Mutating a nanobody against a peptidase M23 domain

The target is a peptidase M23 domain-containing protein from Actinomycetota.

Target sequence, possibly one domain of the full protein: MPTFLILASLILIPPIPGATQVKDFDLPVSTYAAGHRGVDYLSTFGTPVLAAADGVITHAGVIANRWTITVTHNNLRTTYEPVKPVINFGDFVRQGQIIGYLQQNGSHCFPESCLHFGLKEGKTYLNPIINSFRTYPRLLPLFS

Starting nanobody, numbered sequentially along the chain: EVQLVESGGGLVQAGGSLRLSCVASGIDLEDNVLAWYRQPPGNERDWVATIYEDKTRYADSVKGRFTVSRDNAKNTLYLQMNSLEPEDTATYYCWDANNNIWGQGTLVTVSS

This is the structural model for those sequences.
């Protein structure tokens, strides 16, 4: 059975709708230089955090004393921290599905609660605001 | 052409073992989220196991009996099934979550 190639779109919704962006993407000039590998949104402890797009949970746990969630969307990954997960590794999630609750501990703007929202392609950090709409080829197998 | 092809299914006695293979062509499985699902006769498709990088997770009903693995050089996903039970009877499907591609399935029948 042939597989058909189509152009598909990935659209990222804000993981906290209506929240104020308080720090912009500012990729460091070197690995150890100052910078910002995502965007920060100001909110409150316990705010529900949404999956930005359909995907599979590829990490849900603690990294460097912060609750971190990673969702894989084809060749892209979104990251959310500090977010205590309500999902597990391997779970499929839909765009807009609650994946966890924003934490104060580990926030970039402590004692306030900021969500750090990141986007990666491979090892490369991308600005998630500029890259909120992407097209990619998608393979659609047919049932025999 | 892009496809996933499962093999290794068949009839086996309870307590026996099988190894399923899922060979990909036209796509590279390395760095993808890969899973096995199964569909028992007359039932919905159930999740069995997921592998991503060095991480695996299993359905409770198969923990300790099934092992998911992959060989990136052969572009192949495996499911080693030990201590098979009649309740494991199903069509087994591999899934590449990144591309949302399923194989055609391989039937496993476990007789008592």
């Amino acid at each position: 059975m042939p597989t058909f190639l189509i152009l598909a779109s990935l659209i990222l919704i804000p993981p906290i709708p209506g929240a104020t962006q308080v720090k912009d993407f500012d990729l460091p000039v070197s690995t150890y230089a100052a910078g910002h590998r995502g965007v920060d949104y100001l909110s409150t402890f316990g705010t529900p955090v949404l999956a930005a797009a359909d995907g599979v949970i590829t990490h849900a746990g603690v990294i460097a004393n912060r609750w971190t969630i990673t969702v894989t969307h084809n060749n892209l990954r979104t990251t959310y921290e500090p977010v205590k997960p309500v999902i597990n590794f391997g779970d499929f999630v839909r765009q807009g599905q609650i994946i966890g609750y924003l934490q104060q501990n580990g926030s970039h703007c402590f004692p306030e609660s900021c969500l750090h929202f990141g986007l990666k392609e491979g090892k490369t950090y991308l600005n998630p605001i500029i890259n909120s709409f992407r097209t990619y080829p998608r393979l659609l197998p047919l049932f025999s | 052409e892009v496809q996933l092809v499962e093999s290794g299914g068949g009839l086996v006695q309870a307590g026996g073992s099988l190894r399923l293979s899922c060979v990909a062509s036209g796509i590279d499985l390395e760095d993808n989220v890969l899973a096995w699902y199964r569909q028992p006769p007359g039932n919905e498709r159930d999740w069995v196991a997921t592998i991503y990088e060095d991480k695996t997770r299993y359905a409770d009903s198969v923990k300790g009996r099934f092992t998911v693995s992959r060989d990136n050089a052969k572009n192949t996903l495996y499911l080693q099934m030990n201590s098979l039970e009649p309740e494991d009877t199903a069509t087994y499907y591999c899934w590449d979550a990144n591309n949302n591609i399923w194989g055609q399935g391989t039937l496993v029948t476990v007789s008592s």

Every structure and every effect on binding described here is computed by a structure prediction model, not measured.

The first variant makes the CDR3 mutation A97L, and predicted binding is reduced. The nanobody's Ala97 only grazes the target's Val56. Leucine offers more hydrophobic surface, but the model cannot place this variant on the target with confidence, so there are no new contacts to explain the drop. The starting design remains the baseline.

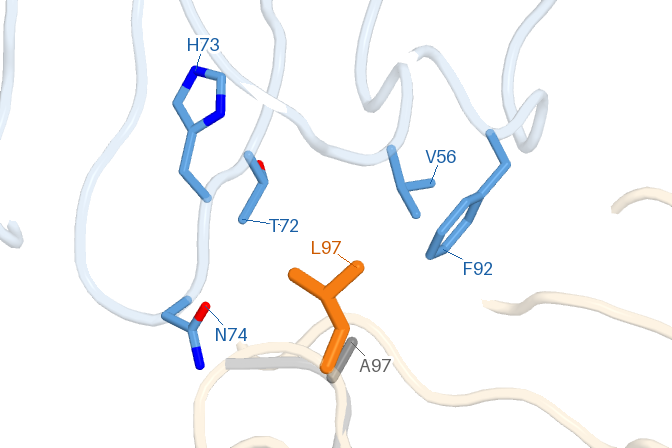
A97L beside the target's Val56, Thr72 and His73, with the old side chain gray, the new one orange and target residues blue. Each close-up shows one of several predicted models, with close polar atoms joined by dashes; the discussion ignores those that don't recur across predictions.

The next variant combines K55R and T56Y in CDR2 with A97L and N100R in CDR3, and predicted binding is improved. Leu97 now nestles against the target's Val56 and Thr72. Arg100 hydrogen-bonds to the backbone of the target's His73, where Asn100 only brushed the target's Arg138 and Pro141. Arg55 keeps the lysine's packing on the target's Phe89 but loses its hydrogen bond to the target's Thr58 backbone, and Tyr56 skims Phe89 much as the threonine did.

Elsewhere, the nanobody's Thr50 loses its packing, and its Asn98 gives up a backbone hydrogen bond. No single mutation can take the credit, and since A97L was unfavorable alone, its effect seems to depend on its companions. All four enter the baseline.

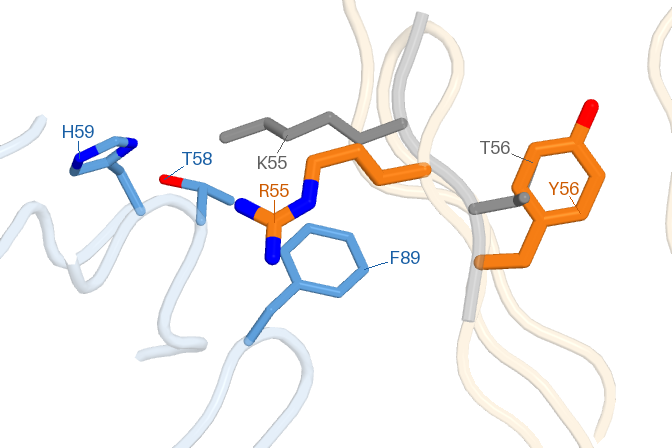
K55R and T56Y near the target's Thr58, His59 and Phe89.

Pairing R57K in CDR2 with N98P in CDR3 sharply reduces predicted binding. In the baseline, Arg57 lies against the target's Phe89, hydrogen-bonds to its backbone and forms a salt bridge with the target's Asp91, while Asn98 packs and hydrogen-bonds at the target's Asn74. The variant has no reliable pose. Lysine lacks arginine's flat, branched tip, and proline cannot donate a hydrogen bond and constrains the loop, so either could be responsible.

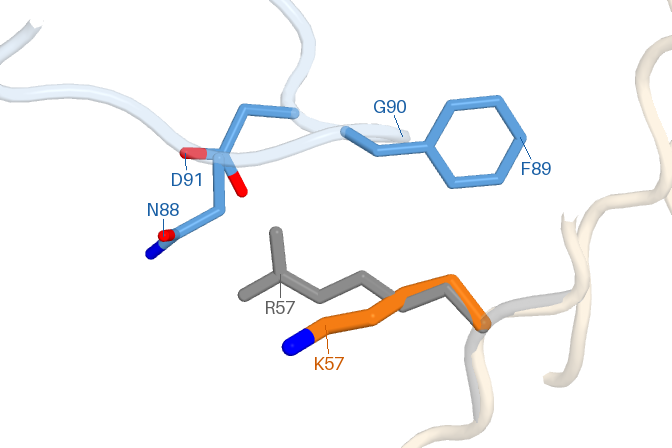
R57K, laid onto the baseline pose, with the target's Asn88, Phe89, Gly90 and Asp91.

With R55Y, Y56A, N98H and R100Y together, predicted binding is greatly reduced. The set replaces two CDR2 residues beside the target's Phe89, along with the CDR3 residues that hydrogen-bond to the backbone of the target's His73 and Asn74. Three of the newcomers are rings, which may fit poorly where more flexible polar side chains sat, but the model settles on no clear complex that could show this.

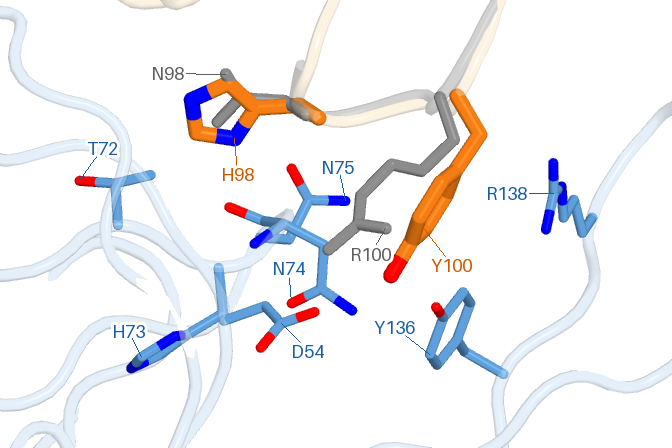
R100Y and N98H, laid onto the baseline pose, near the target's His73, Asn74 and Arg138.

Two conservative CDR3 mutations, N98Q and I101L, improve predicted binding. Gln98 still rests against the target's Asn74, though without the asparagine's hydrogen bond. Leu101 just reaches the target's Pro141, where Ile101 had no consistent contact. More happens farther away: the nanobody's Thr50, Arg57 and Trp95 gain packing on the target's Gly90, Asn88 and Phe92, respectively. The pair may help the whole binding face settle more closely, and both are carried forward.

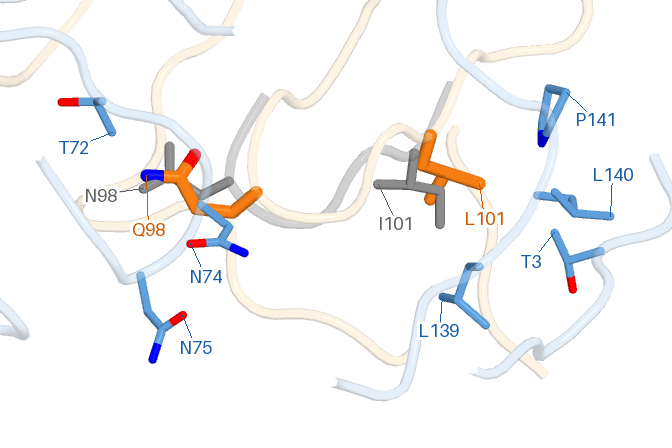
N98Q and I101L among the target's Asn74, Asn75, Leu139 and Pro141.

Predicted binding is strongly reduced when Y52S in CDR2 is combined with L97M in CDR3. The baseline's Tyr52 covers the target's Thr58 and Phe89, and its Leu97 sits against the target's Val56, Thr72 and His73. Serine removes the aromatic ring, and methionine trades a compact branch for a longer, floppier chain. Both could loosen the packing, though the variant's pose is too uncertain to tell.

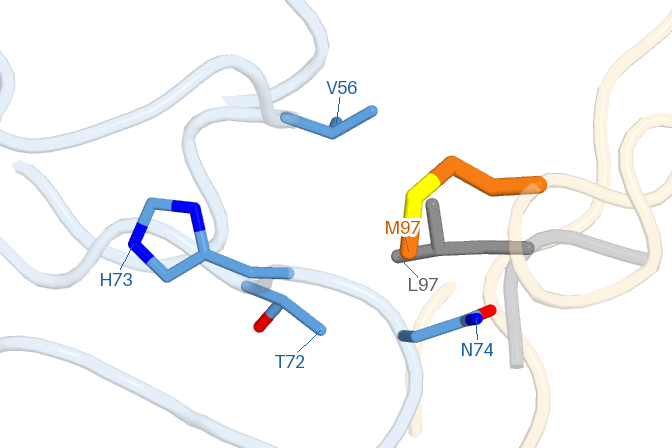
L97M beside the target's Val56, Thr72, His73 and Asn74.

Another variant carries I27L in CDR1 along with R55H, Y56G and L97G, and predicted binding is much reduced. The nanobody's Ile27 has no lasting contact to lose. Its Arg55, however, touches the target's Phe89 and in this baseline also hydrogen-bonds to the target's Thr58 backbone. Glycine at 97 removes the side chain lying on the target's Val56, and two new glycines could make the loops more mobile. No dependable pose emerges to separate these possibilities.

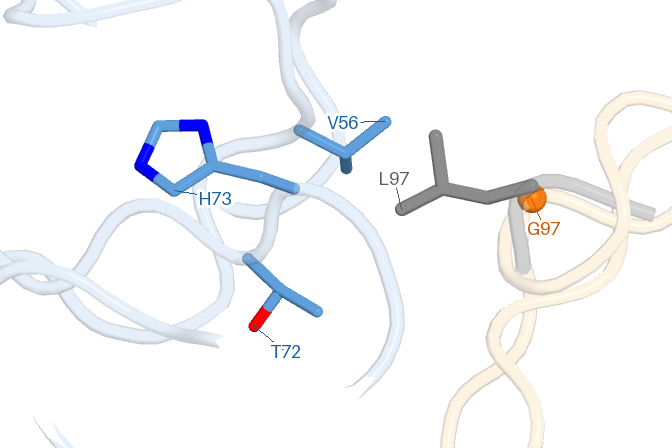
L97G, laid onto the baseline pose, with the target's Val56, Thr72 and His73.

The combination of Y56N, L97K, R100L and L101M also leaves predicted binding far lower. Again the model finds no convincing placement. The nanobody's Tyr56 and Leu101 make only glancing contacts, so the other two mutations are the likelier causes. Lys97 brings a charge to the position facing the target's hydrophobic Val56, while Leu100 cannot reproduce the arginine's hydrogen bond to the target's His73 backbone.

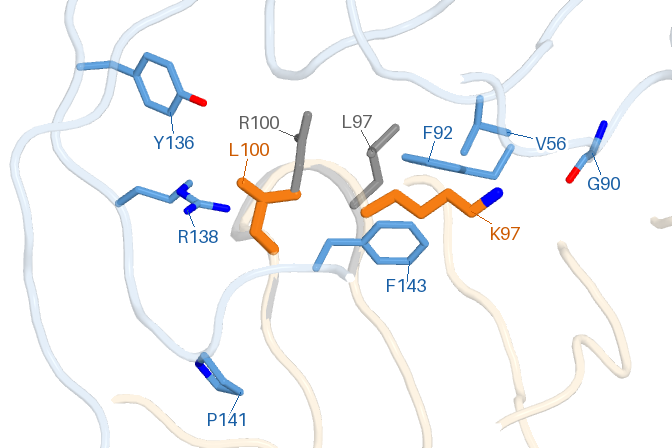
L97K and R100L, laid onto the baseline pose, near the target's Val56, Phe92, Arg138 and Pro141.

Replacing two arginines through R57I and R100G brings a large reduction in predicted binding. Isoleucine cannot form Arg57's salt bridge with the target's Asp91, and glycine has no side chain to reach the target's His73 or lie against its Arg138. The modelled complex is no longer well defined, plausibly because polar anchors in CDR2 and CDR3 disappear together.

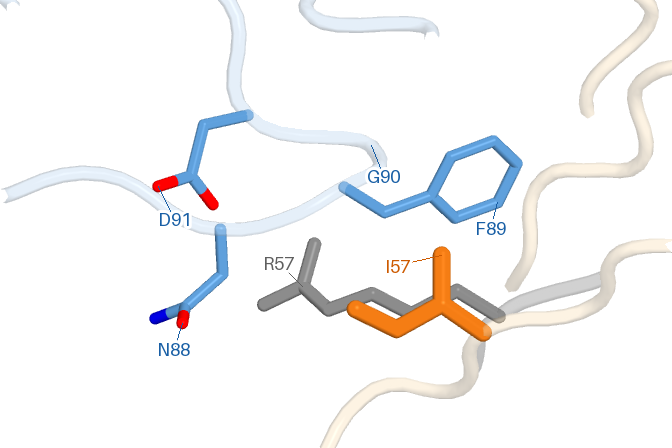
R57I with the target's Asn88, Phe89, Gly90 and Asp91.

On its own, Y52H reduces predicted binding. The nanobody's His52 packs against the same target residues as the tyrosine, Thr58 and Phe89, so the contacts alone do not explain the difference. A reasonable inference is that the smaller, more polar ring covers this patch less well.

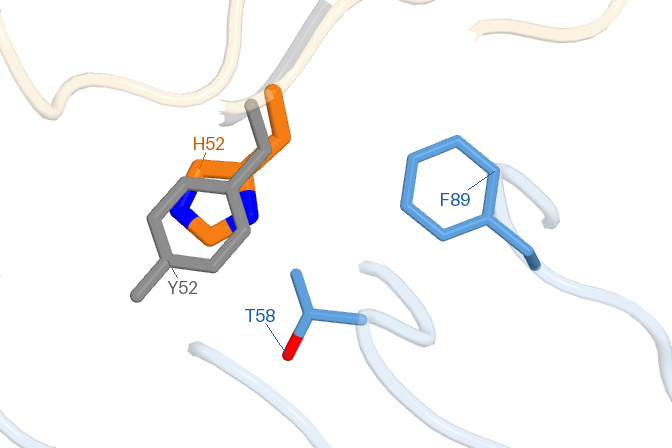
Y52H against the target's Thr58 and Phe89.

The CDR3 pair L97H and L101I reduces predicted binding substantially. Position 101 returns to isoleucine, which an earlier baseline accommodated, so suspicion falls mainly on His97. A flat, polar ring may be a poor substitute for leucine against the target's Val56, Thr72 and His73, although there is no trustworthy pose to confirm it.

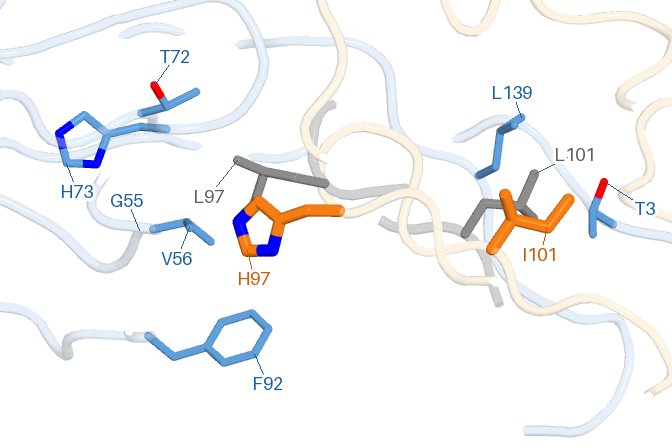
L97H and L101I near the target's Val56, Thr72, His73 and Leu139.

With the single CDR2 mutation Y58N, predicted binding is improved. Neither the tyrosine nor the asparagine makes steady contact with the target. The gain that does appear is in CDR3, where Gln98 now hydrogen-bonds to the backbone of the target's Asn74. The effect is presumably indirect, perhaps a small shift in how the nanobody sits. Asn58 joins the baseline.

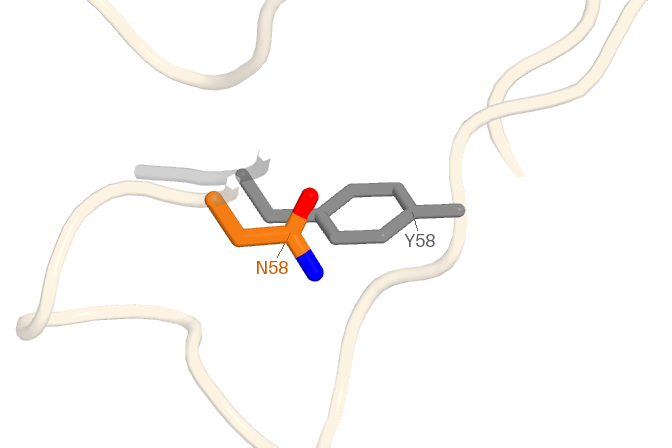
Y58N, with no target residue close enough to be drawn.

Introducing N99W in CDR3 leaves predicted binding essentially unchanged. The nanobody's Asn99 makes a backbone hydrogen bond with the target's Arg138, whereas Trp99 spreads across the target's Pro137, Arg138 and Leu139. Meanwhile, the nanobody's Glu1 loses its hydrogen bonds to the target's Met1, and its Val2 slips off the target's Thr3. The gains and losses appear to cancel, and the baseline keeps Asn99.

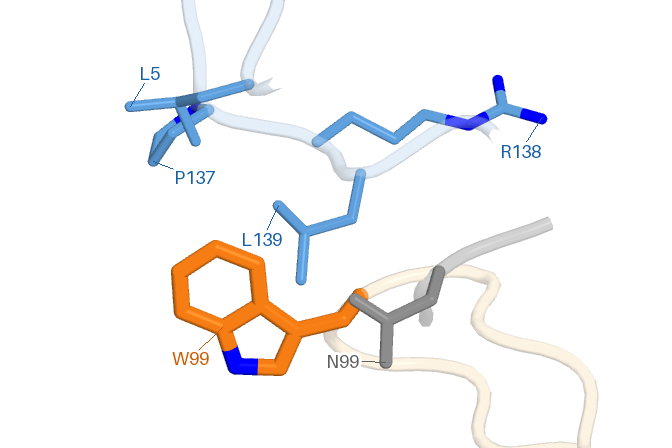
N99W beside the target's Leu5, Pro137, Arg138 and Leu139.

Taken alone, R55Y sharply reduces predicted binding. Tyr55 packs on the target's Phe89, as the arginine does, but over in CDR3 the backbone hydrogen bond between Asn99 and the target's Arg138 is lost. These contacts hardly account for so large a drop. The position may prefer a long, flexible, positive side chain to a ring, which would also fit the earlier variants carrying tyrosine or histidine here.

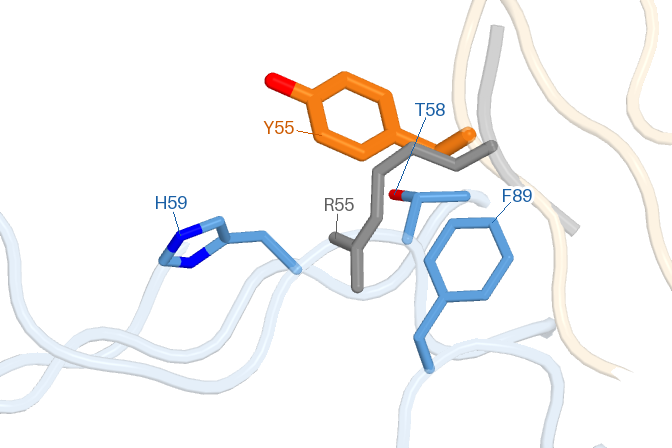
R55Y near the target's Thr58, His59 and Phe89.

When Y52H is paired with R57K, predicted binding is heavily reduced. Both CDR2 positions normally press on the target's Phe89, and the model now loses confidence in the pose. His52 alone kept its contacts on a nearly identical baseline, which suggests that Lys57 adds to the damage and that positive charge is not enough to stand in for arginine.

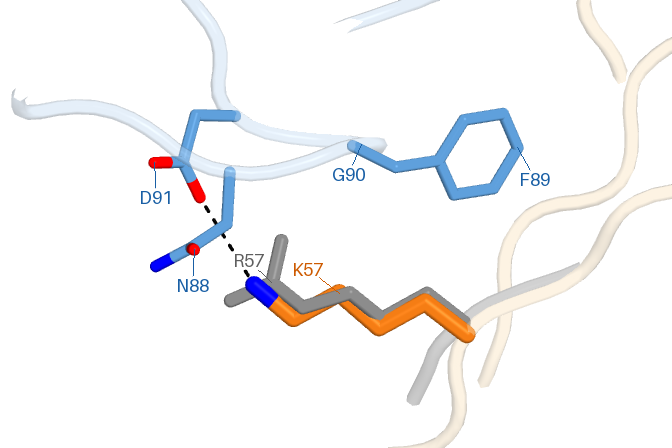
R57K beside the target's Asn88, Phe89, Gly90 and Asp91.

The single mutation R57S reduces predicted binding. Ser57 still touches the target's Phe89 and hydrogen-bonds to its backbone, but gives up the packing on the target's Asn88 and the salt bridge with its Asp91. The nanobody's Glu1 and Asn99 also lose backbone hydrogen bonds. The pose therefore survives without the salt bridge, though arginine's reach and charge probably strengthen it.

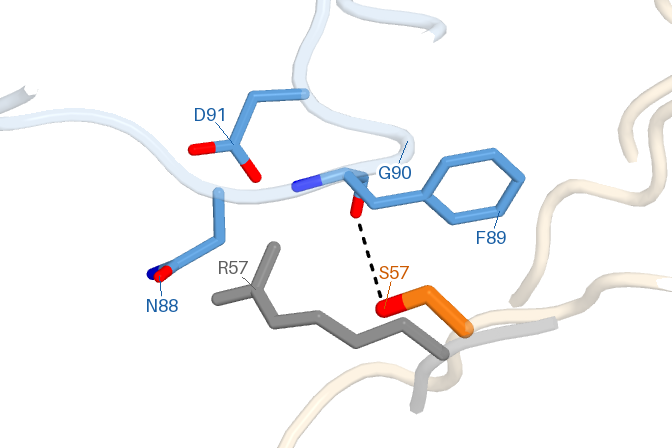
R57S with the target's Asn88, Phe89, Gly90 and Asp91.

The best design overall carries K55R, T56Y, Y58N, A97L, N98Q, N100R and I101L. Its predicted binding is greatly improved over the start, and its interface is modelled with confidence.

Final nanobody: EVQLVESGGGLVQAGGSLRLSCVASGIDLEDNVLAWYRQPPGNERDWVATIYEDRYRNADSVKGRFTVSRDNAKNTLYLQMNSLEPEDTATYYCWDLQNRLWGQGTLVTVSS

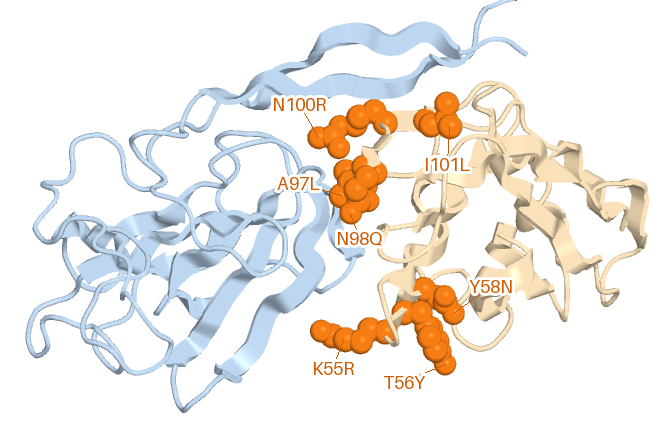
The final complex, with the target pale blue, the nanobody pale orange and the side chains that differ from the start as orange spheres.

The predictions favor a binder that surrounds the target's Phe89 with CDR2: a large aromatic ring at position 52, a long basic side chain at 55, and an arginine at 57 that also reaches the target's Asp91. The nanobody's Thr50 adds a hydrogen bond to the backbone of the target's Gly90. Around the target's Val56, they favor hydrophobic packing from the nanobody's Val33, Trp95 and Leu97, although that leucine appears in an improved design only alongside other mutations.

Along the target's His73, Asn74 and Arg138, the favored design offers hydrogen bonds from Gln98, Arg100 and the backbone at 99, while its Glu1 and Val2 hold the target's N-terminus. Single mutations argue against tyrosine at nanobody position 55, histidine at 52 and serine at 57. Combined ones suggest, less firmly, avoiding lysine or isoleucine at 57, moving away from leucine at 97, and removing the arginine at 100. Extra bulk at 99 brings no predicted benefit.